A lone glutamate, set in a short helix amid loops rich in proline, alanine and valine, is the most distinctive residue of this site on Cupin, our target. The binder is a nanobody of 122 residues.

Target sequence: MSDDAIDAPPVAPIAALEVPPRVQSSSYPPVFAAQMDGRQKRALGAVFGLRNFGVNLTTLAPGARSALRHGHSLQDEFVYIVSGTPSLMTNAGERLLQPGMCAGFRAGDGDAHCLINRSQAAVTYLEVGDRSTGDCITYPDDDLMLVSTEDGQWSYRHKDGTPY

Starting nanobody: QVQLQESGGGLVQPGGSLRLSCAASGFKISEAMMYWVRQAPEKGLEWVSTIFGTGGSTYYKDSVKGRFTVSRDNAKNTLYLQMNSLKPEDAAQYYCARGDLSEFIPRRIKYRGQGTQVTVSS

Folding the sequences together gives this model.
């Protein structure tokens, strides 16, 4: 018997903050994983068994970042700022966001992005990402890429294609 | 190191009651999503109940609603399942489990204990 997901009846509506943060803080190779310190993700979509897109409520402590700056080949991404004032990094530079602001990143557009909390207060934002198969994630500032196969497995690679 | 140990099972007649305990170490149950699951012989794992870590909201399989109550004692780091009005179909090996909500494998069981047997017979 393996450790499988539990098929349970739909969960009644729940306060998002009751959902515990994900145990694993980062899947990045160790050389990059420490840069994710201070990020907590609550996998809200997973509570309800959603399969076609992910929904996370993410909190960034002061100094923390959402991810390495990155872009997706096939998966769209959307963020909505719930509280705090994160900085959004894109190819065009950095801009400060406020609660109630949102941003979208169409797959394949090449506008690599991430959020960084440069403030002294916690930042919380909602993130939605689709789960289109075959996606490749590029990281312009790092010797890193992430590729998926049609069976949904993920592989971190150097930019020359060799595995980590 | 994460460990879970169930206890409190036994033989009971239909209509009887048992209280299962699950002692946890290596993490705080107050900060985790915890499950009770059960397995009858030659059957898969069946979800029974969930208690969420921060707010303590509880959820139950329809067939046990009103008969079973999940609770916890955060000071003792212990999860409980009070089982009342037990029926023969409740007989199974019962496990407590810690959930991990991965965006890639929703509602995943991360850890579980060895289980405790509940037998319901006349």

Every effect described here, like every structure, comes from a computer model's assessment of the interface, and nothing is measured. Numbering runs sequentially along each chain, without an antibody scheme. All swaps are in the nanobody's binding loops, CDR1 to CDR3, and each round is compared with the working design, the best so far.

What do Gly53Phe in CDR2 and Ile109Pro in CDR3 do to the starting design?

Prediction: The variant scores below it. One swap adds a ring and the other restricts the backbone, but neither design is placed reliably on the target, so contacts cannot explain the result.

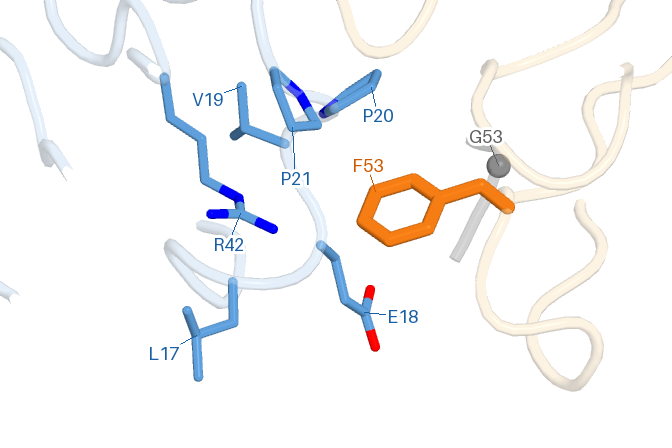
Gly53Phe, with the old residue in gray, the new in orange and target residues, including Glu18, Pro20 and Arg42, in blue. Dashes in these pictures mark polar contacts in a single prediction; the discussion ignores those that don't recur across predictions.

How about Thr54Pro in CDR2 with Asp100Gln in CDR3?

Prediction: Predicted binding is reduced. A hydroxyl and a negative charge go, with no dependable pose to show whether either matters.

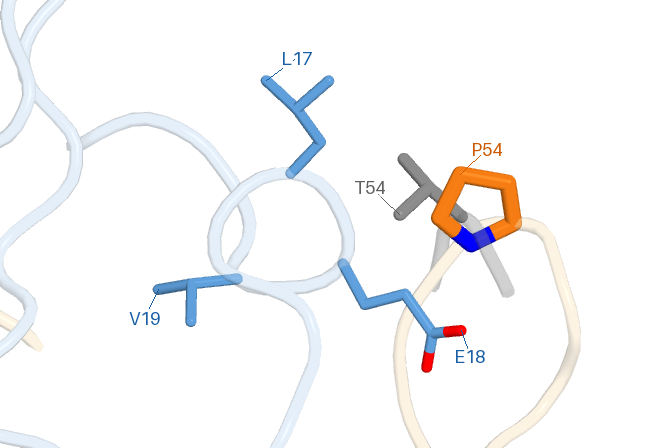
Thr54Pro beside target Leu17, Glu18 and Val19.

Suppose we pair Thr54Phe with Pro106Ser in CDR3?

Prediction: This pair is predicted to bind worse. CDR2 gains bulk and CDR3 may loosen, but the binding arrangement remains uncertain.

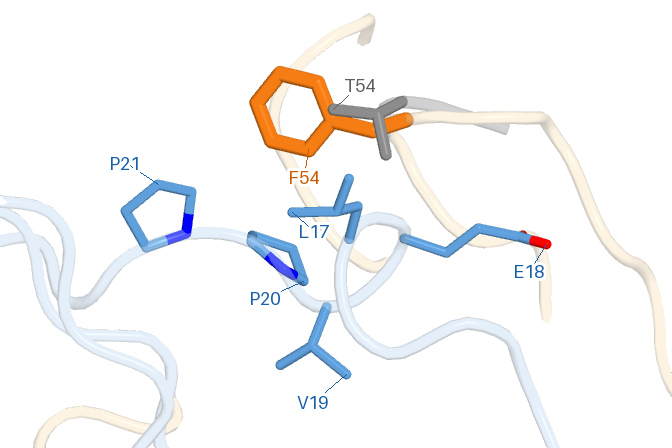
Thr54Phe with the target stretch from Leu17 to Pro21.

What follows from Phe52His in CDR2 and Ile109Trp in CDR3?

Prediction: Predicted affinity decreases. One side chain becomes more polar and the other larger, again without trustworthy contacts to interpret.

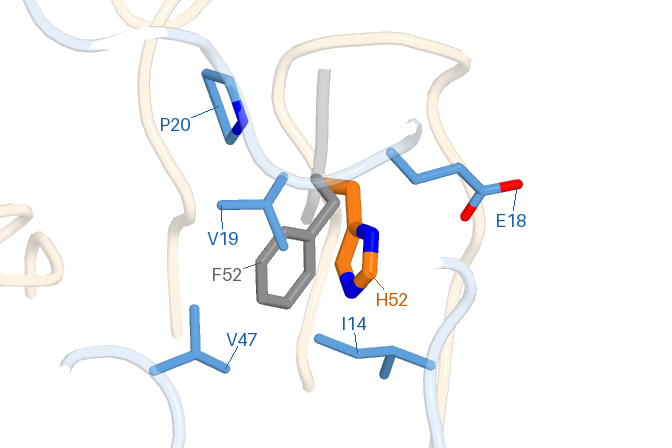
Phe52His near target Ile14, Pro20 and Val47.

And if CDR3 takes Asp100Gly and Arg107Phe?

Prediction: Predicted binding is weaker. Removing these two opposite charges leaves the nanobody's position unresolved.

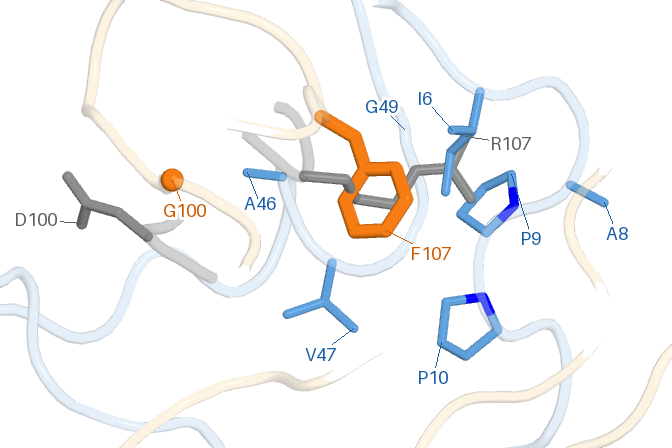
Arg107Phe and Asp100Gly, with target Ala8, Pro10 and Val47.

Where do Tyr35Val in CDR1 and Ile109His in CDR3 leave us?

Prediction: They score below the start, which is still the working design. No reliable pose is available to tell us why.

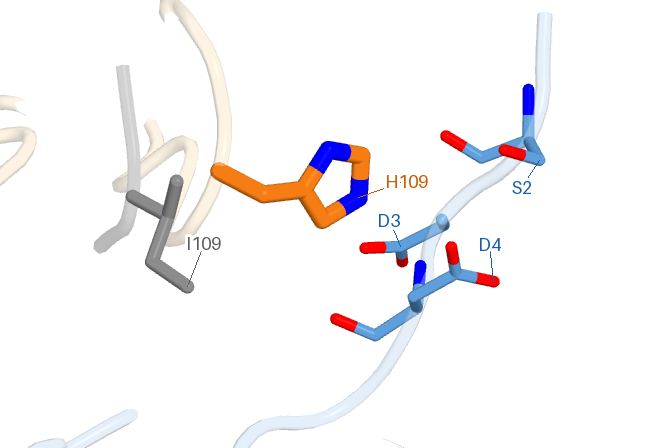
Ile109His with target Ser2, Asp3 and Asp4.

What about one swap in each loop: Met33Phe, Ser57Tyr and Ile105Asn?

Prediction: Predicted binding is improved, and all three enter the working design. The nanobody now has a well-defined position. Its Phe33 rests against target Val19, Pro20 and Val47, its Tyr57 lies against target Glu18, and its Asn105 hydrogen-bonds to target Asp7. An aromatic ring plausibly suits that nonpolar patch, as an amide suits a carboxylate, but we cannot divide the credit.

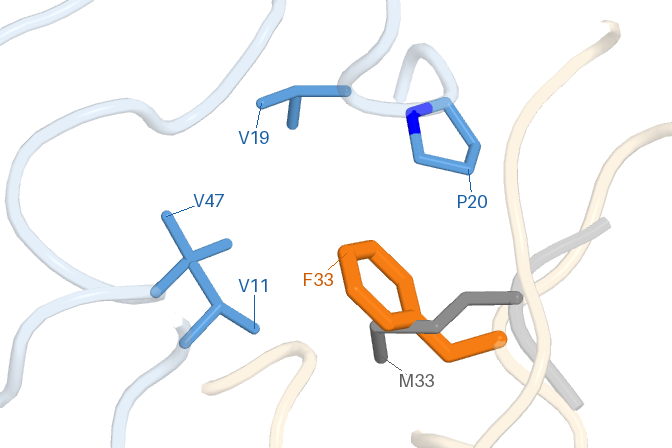
Met33Phe among target Val11, Val19, Pro20 and Val47.

How does CDR3 respond to Arg107Leu and Arg108Trp?

Prediction: Predicted affinity decreases sharply. In the working design, Arg107 lies against target Asp7, Pro10 and Val47 and hydrogen-bonds to the backbone of target Ala8 through both its side chain and its main chain. Neighbouring Arg108 touches target Ala5 and forms a salt bridge with target Asp7. The variant has no reliable pose, perhaps because hydrophobic replacements cannot reproduce the arginines' polar contacts.

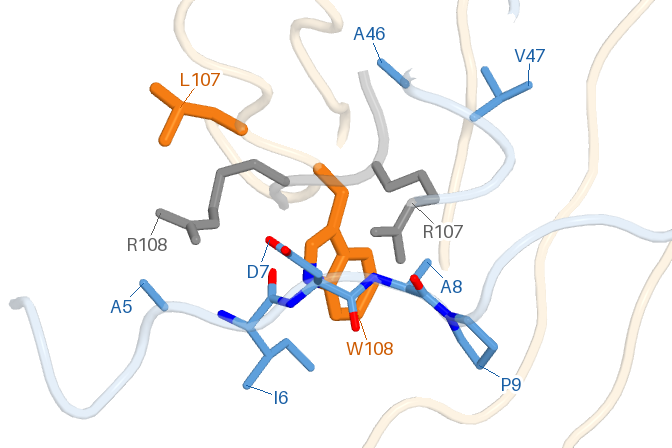
Arg107Leu and Arg108Trp, with target Ala5, Asp7, Ala8 and Val47.

What would you expect from Tyr59Ile in CDR2 with Ser102Tyr and Arg107Gln in CDR3?

Prediction: The variant scores far below the working design, and its placement becomes uncertain. Beforehand, binder Tyr59 covers target Val11 and Ala12, while binder Ser102 only grazes target Arg22. Glutamine at 107 can donate hydrogen bonds but lacks arginine's reach and charge, a possible cause that we cannot separate from the other swaps.

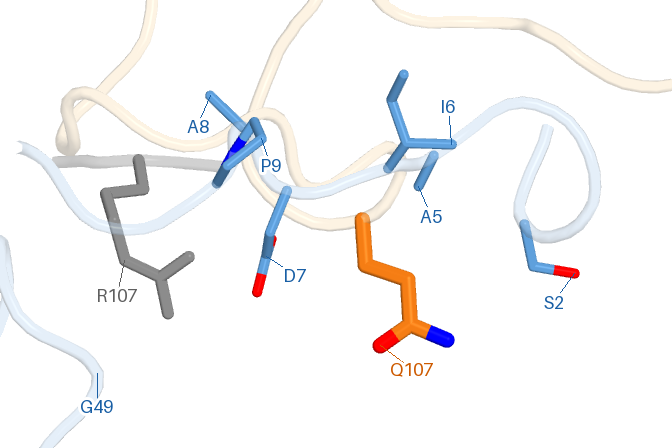
Arg107Gln with target Asp7, Ala8, Pro9 and Gly49.

What happens when CDR2 receives Phe52Val and Thr54Pro?

Prediction: Predicted binding is stronger, and both swaps are kept. Binder Phe52 touches target Val11, Ile14 and Pro20, whereas valine reaches only Pro20. Binder Thr54 hydrogen-bonds to target Glu18, whereas proline simply rests against it. Losing contacts does not explain a gain, though a better loop shape might. Thr54Pro also appears in the weaker variant of round two, so its partner swap or the surrounding design probably matters.

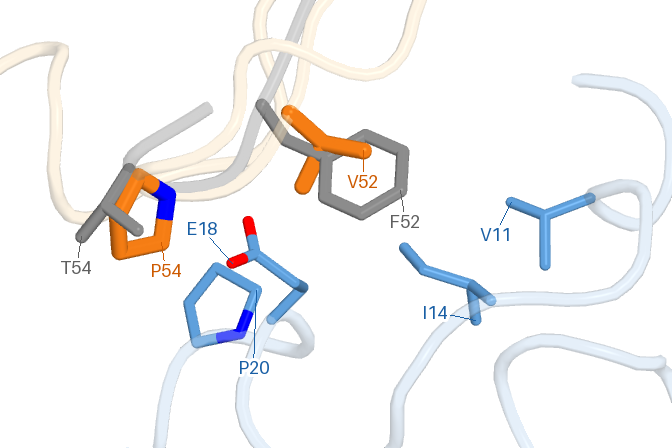
Phe52Val and Thr54Pro beside target Val11, Ile14, Glu18 and Pro20.

How do Ala32Met in CDR1 and Pro106Val in CDR3 fare?

Prediction: Predicted affinity increases, and the working design takes both. Locally little changes: binder residue 32 still just brushes target Pro20, and valine at 106 sits against the target's helical Ala46 and Val47, as proline does.

Elsewhere, target Arg22 gains packing from binder Leu101 and hydrogen bonds from the backbone of binder Glu103 and Phe104, while binder Arg107 loses a hydrogen bond to the backbone of target Ala46. Removing proline may let CDR3 settle differently, although neither swap is tested alone.

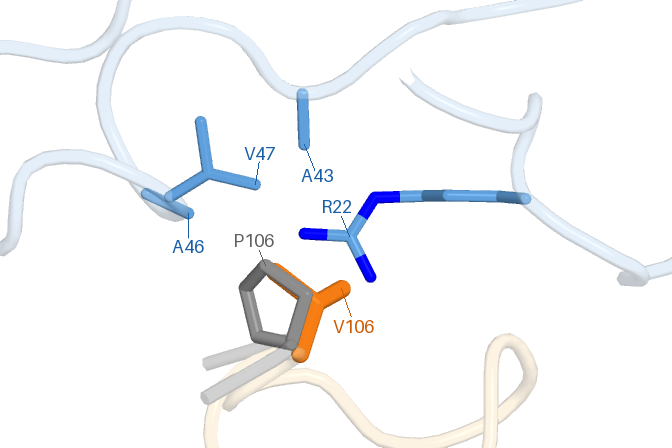
Pro106Val near target Arg22, Ala43, Ala46 and Val47.

What do you make of Gly55Ser in CDR2 with Ser102Asp in CDR3?

Prediction: The pair is predicted to bind far worse, with no dependable pose. In the working design, the Gly55 backbone hydrogen-bonds to target Glu18, and Ser102 hardly meets target Val23. Lost flexibility or the added charge could be responsible, but these light contacts do not settle it.

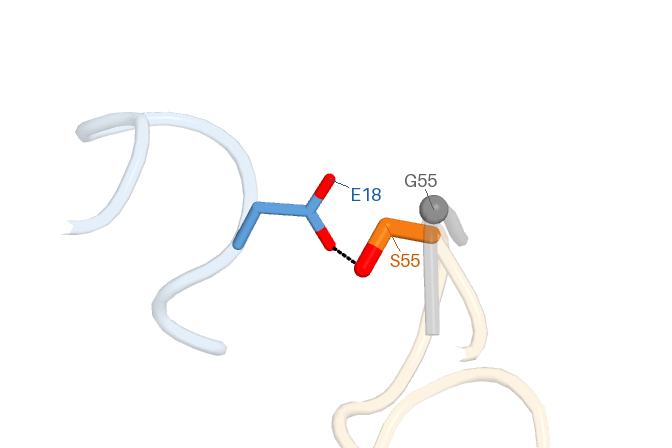
Gly55Ser beside target Glu18.

Suppose the swaps are Tyr57Asp and Arg107Asp?

Prediction: Predicted binding is greatly reduced, and the model cannot place the variant reliably. Binder Tyr57 otherwise lies across target Ile14 and Glu18, and binder Arg107 beside target Asp7 and Ala8. Each swap would bring a carboxylate near an acidic target residue, so repulsion may compound the loss of packing and hydrogen bonding.

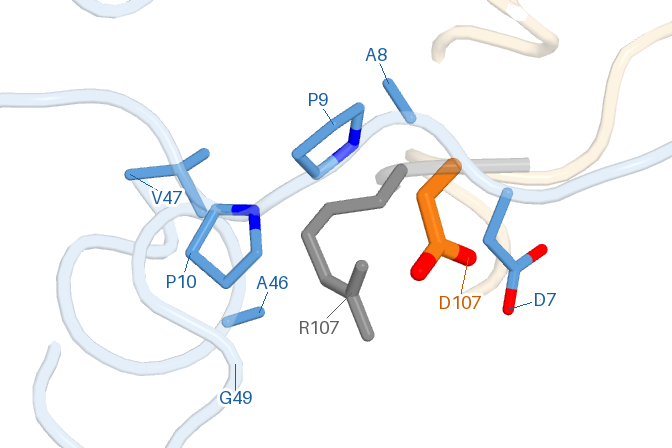
Arg107Asp with target Asp7, Ala8, Pro10 and Val47.

And Tyr57Arg, Tyr59Glu and Arg108Asp together?

Prediction: They score far below the working design, leaving no clear pose. Arginine at 57 might complement target Glu18, but the ring against target Ile14 goes. So does binder Tyr59, which covers target Val11 and Ala12 and hydrogen-bonds to the latter's backbone. Aspartate at 108 cannot keep the salt bridge to target Asp7. Any of these losses could contribute.

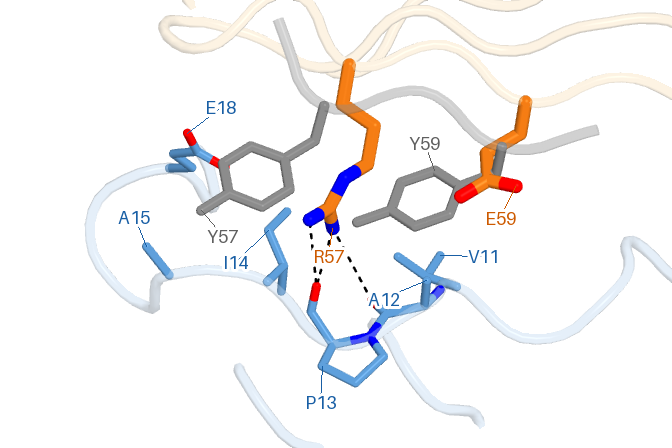
Tyr57Arg and Tyr59Glu near target Val11, Ala12, Ile14 and Glu18.

What comes of Tyr35Gln with Arg107Ser?

Prediction: Predicted binding is much weaker, and the arrangement becomes doubtful. Both original side chains meet target Ala8, the tyrosine by packing and the arginine by hydrogen bonding. Smaller polar replacements probably leave that stretch of loop poorly supported.

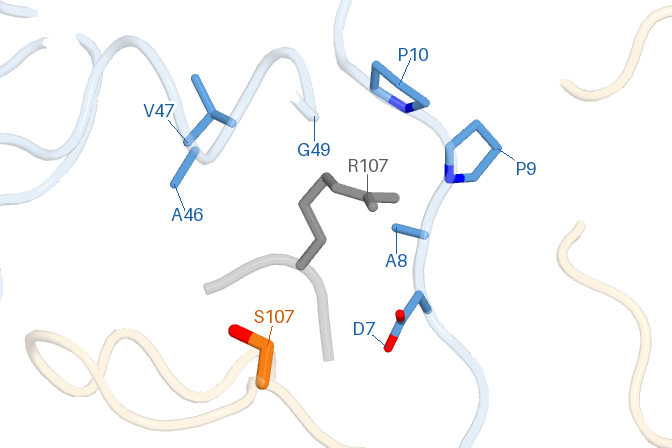
Arg107Ser with target Asp7, Ala8, Pro10 and Gly49.

How does the design take Leu101Lys and Ile109Trp, both in CDR3?

Prediction: Predicted affinity decreases steeply, and no firm pose remains. Binder Leu101 nestles against target Pro20, Arg22 and Val23, and binder Ile109 against target Ile6, Asp7 and Ala8. They also pair backbone to backbone with target Val23 and Ile6, respectively. Lysine may be repelled by the target's arginine, and tryptophan may be too bulky to preserve the pairing.

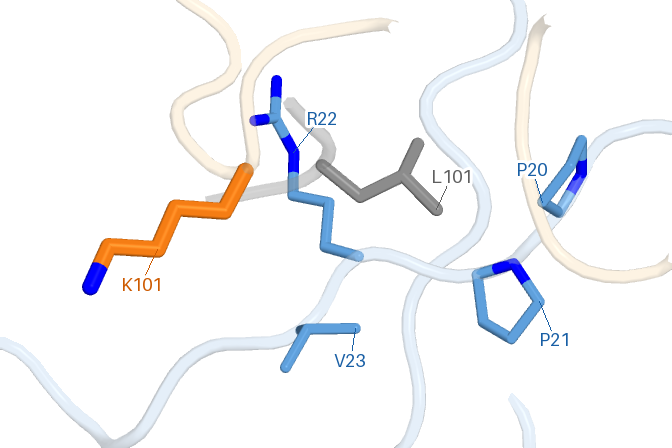
Leu101Lys with target Pro20, Pro21, Arg22 and Val23.

What is the effect of Tyr57Ile in CDR2 and Phe104Thr in CDR3?

Prediction: Predicted binding is essentially unchanged, and the working design stays as it is. Isoleucine at 57 keeps contact with target Glu18 but not Ile14. Threonine at 104 makes no consistent contact, where the phenylalanine's backbone bonds to target Arg22. Neither ring seems essential, unless the two swaps offset each other.

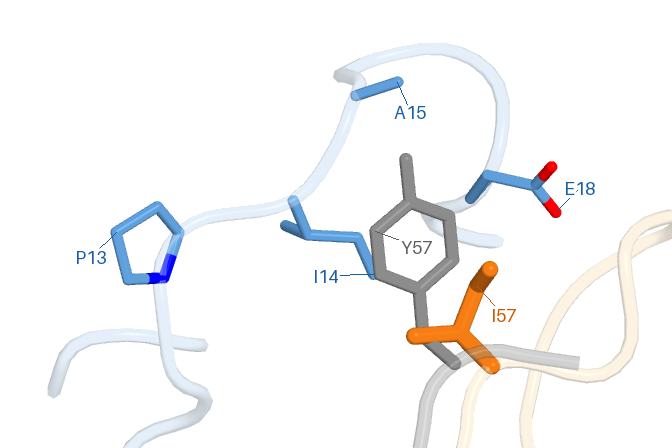
Tyr57Ile near target Pro13, Ile14, Ala15 and Glu18.

What happens with Gly55Ser and Gly56Ala, side by side in CDR2?

Prediction: The variant scores above the working design and replaces it. Binder Ser55 keeps the backbone hydrogen bond to target Glu18 and adds one from its hydroxyl. Binder Ala56, like the glycine, only skims that glutamate, while binder Tyr57 gains a hydrogen bond to the backbone of target Ala15. These new bonds plausibly help. Since Gly55Ser is accommodated here, Ser102Asp becomes the likelier cause of the drop in round twelve.

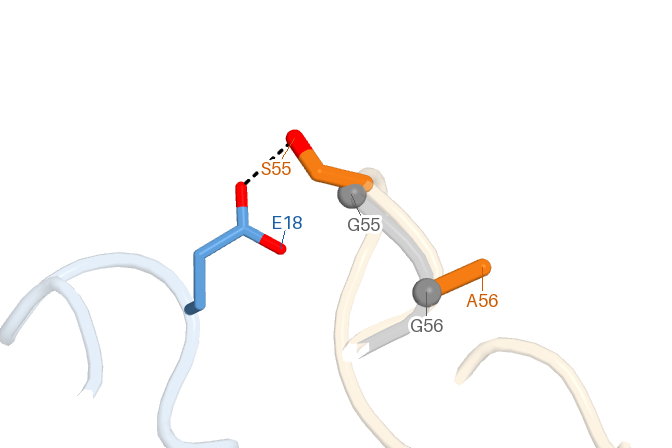
Gly55Ser and Gly56Ala beside target Glu18.

This is the best design overall, predicted to bind far better than the start and with a confidently modelled interface. It carries Ala32Met, Met33Phe, Phe52Val, Thr54Pro, Gly55Ser, Gly56Ala, Ser57Tyr, Ile105Asn and Pro106Val.

Final nanobody: QVQLQESGGGLVQPGGSLRLSCAASGFKISEMFMYWVRQAPEKGLEWVSTIVGPSAYTYYKDSVKGRFTVSRDNAKNTLYLQMNSLKPEDAAQYYCARGDLSEFNVRRIKYRGQGTQVTVSS

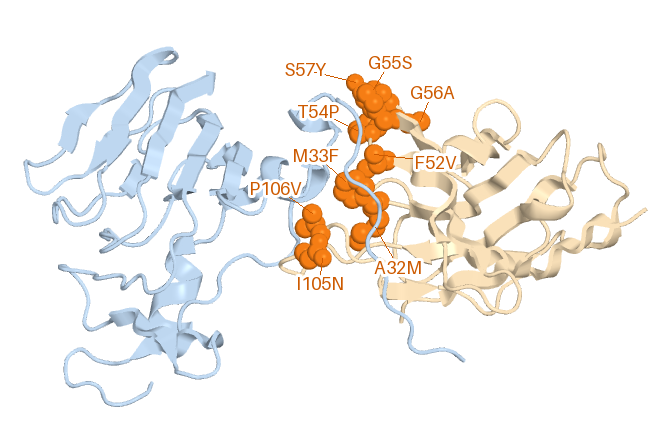
The whole final complex, with the target in pale blue, the binder in pale orange and side chains that differ from the start as orange spheres.

So what does this target want from a binder? Because the swaps come in groups, each preference is an inference. The predictions favor a CDR3 that follows the target's loop from Ile6 to Pro10: Arg107 bonding to its backbone, Arg108 and Asn105 meeting target Asp7, and Ile109 supplying aliphatic packing and backbone pairing. Binder Tyr35 and the framework residues Gln39, Leu45 and Trp47 support the same end of the target.

Around target Pro20, Ala46 and Val47, they favor nonpolar side chains, here binder Phe33, Val52, Leu101 and Val106, with the CDR3 backbone available to target Arg22. In CDR2, they favor a small hydrogen-bond donor at 55 facing target Glu18, tyrosine at 59, and a large uncharged side chain at 57, either tyrosine or isoleucine.

The combinations to avoid, by these predictions, are those that replace binder Arg107, Arg108 or Ile109, put charge at binder positions 57, 59, 101 or 102, or bring acidic side chains toward the target's Asp7 and Glu18.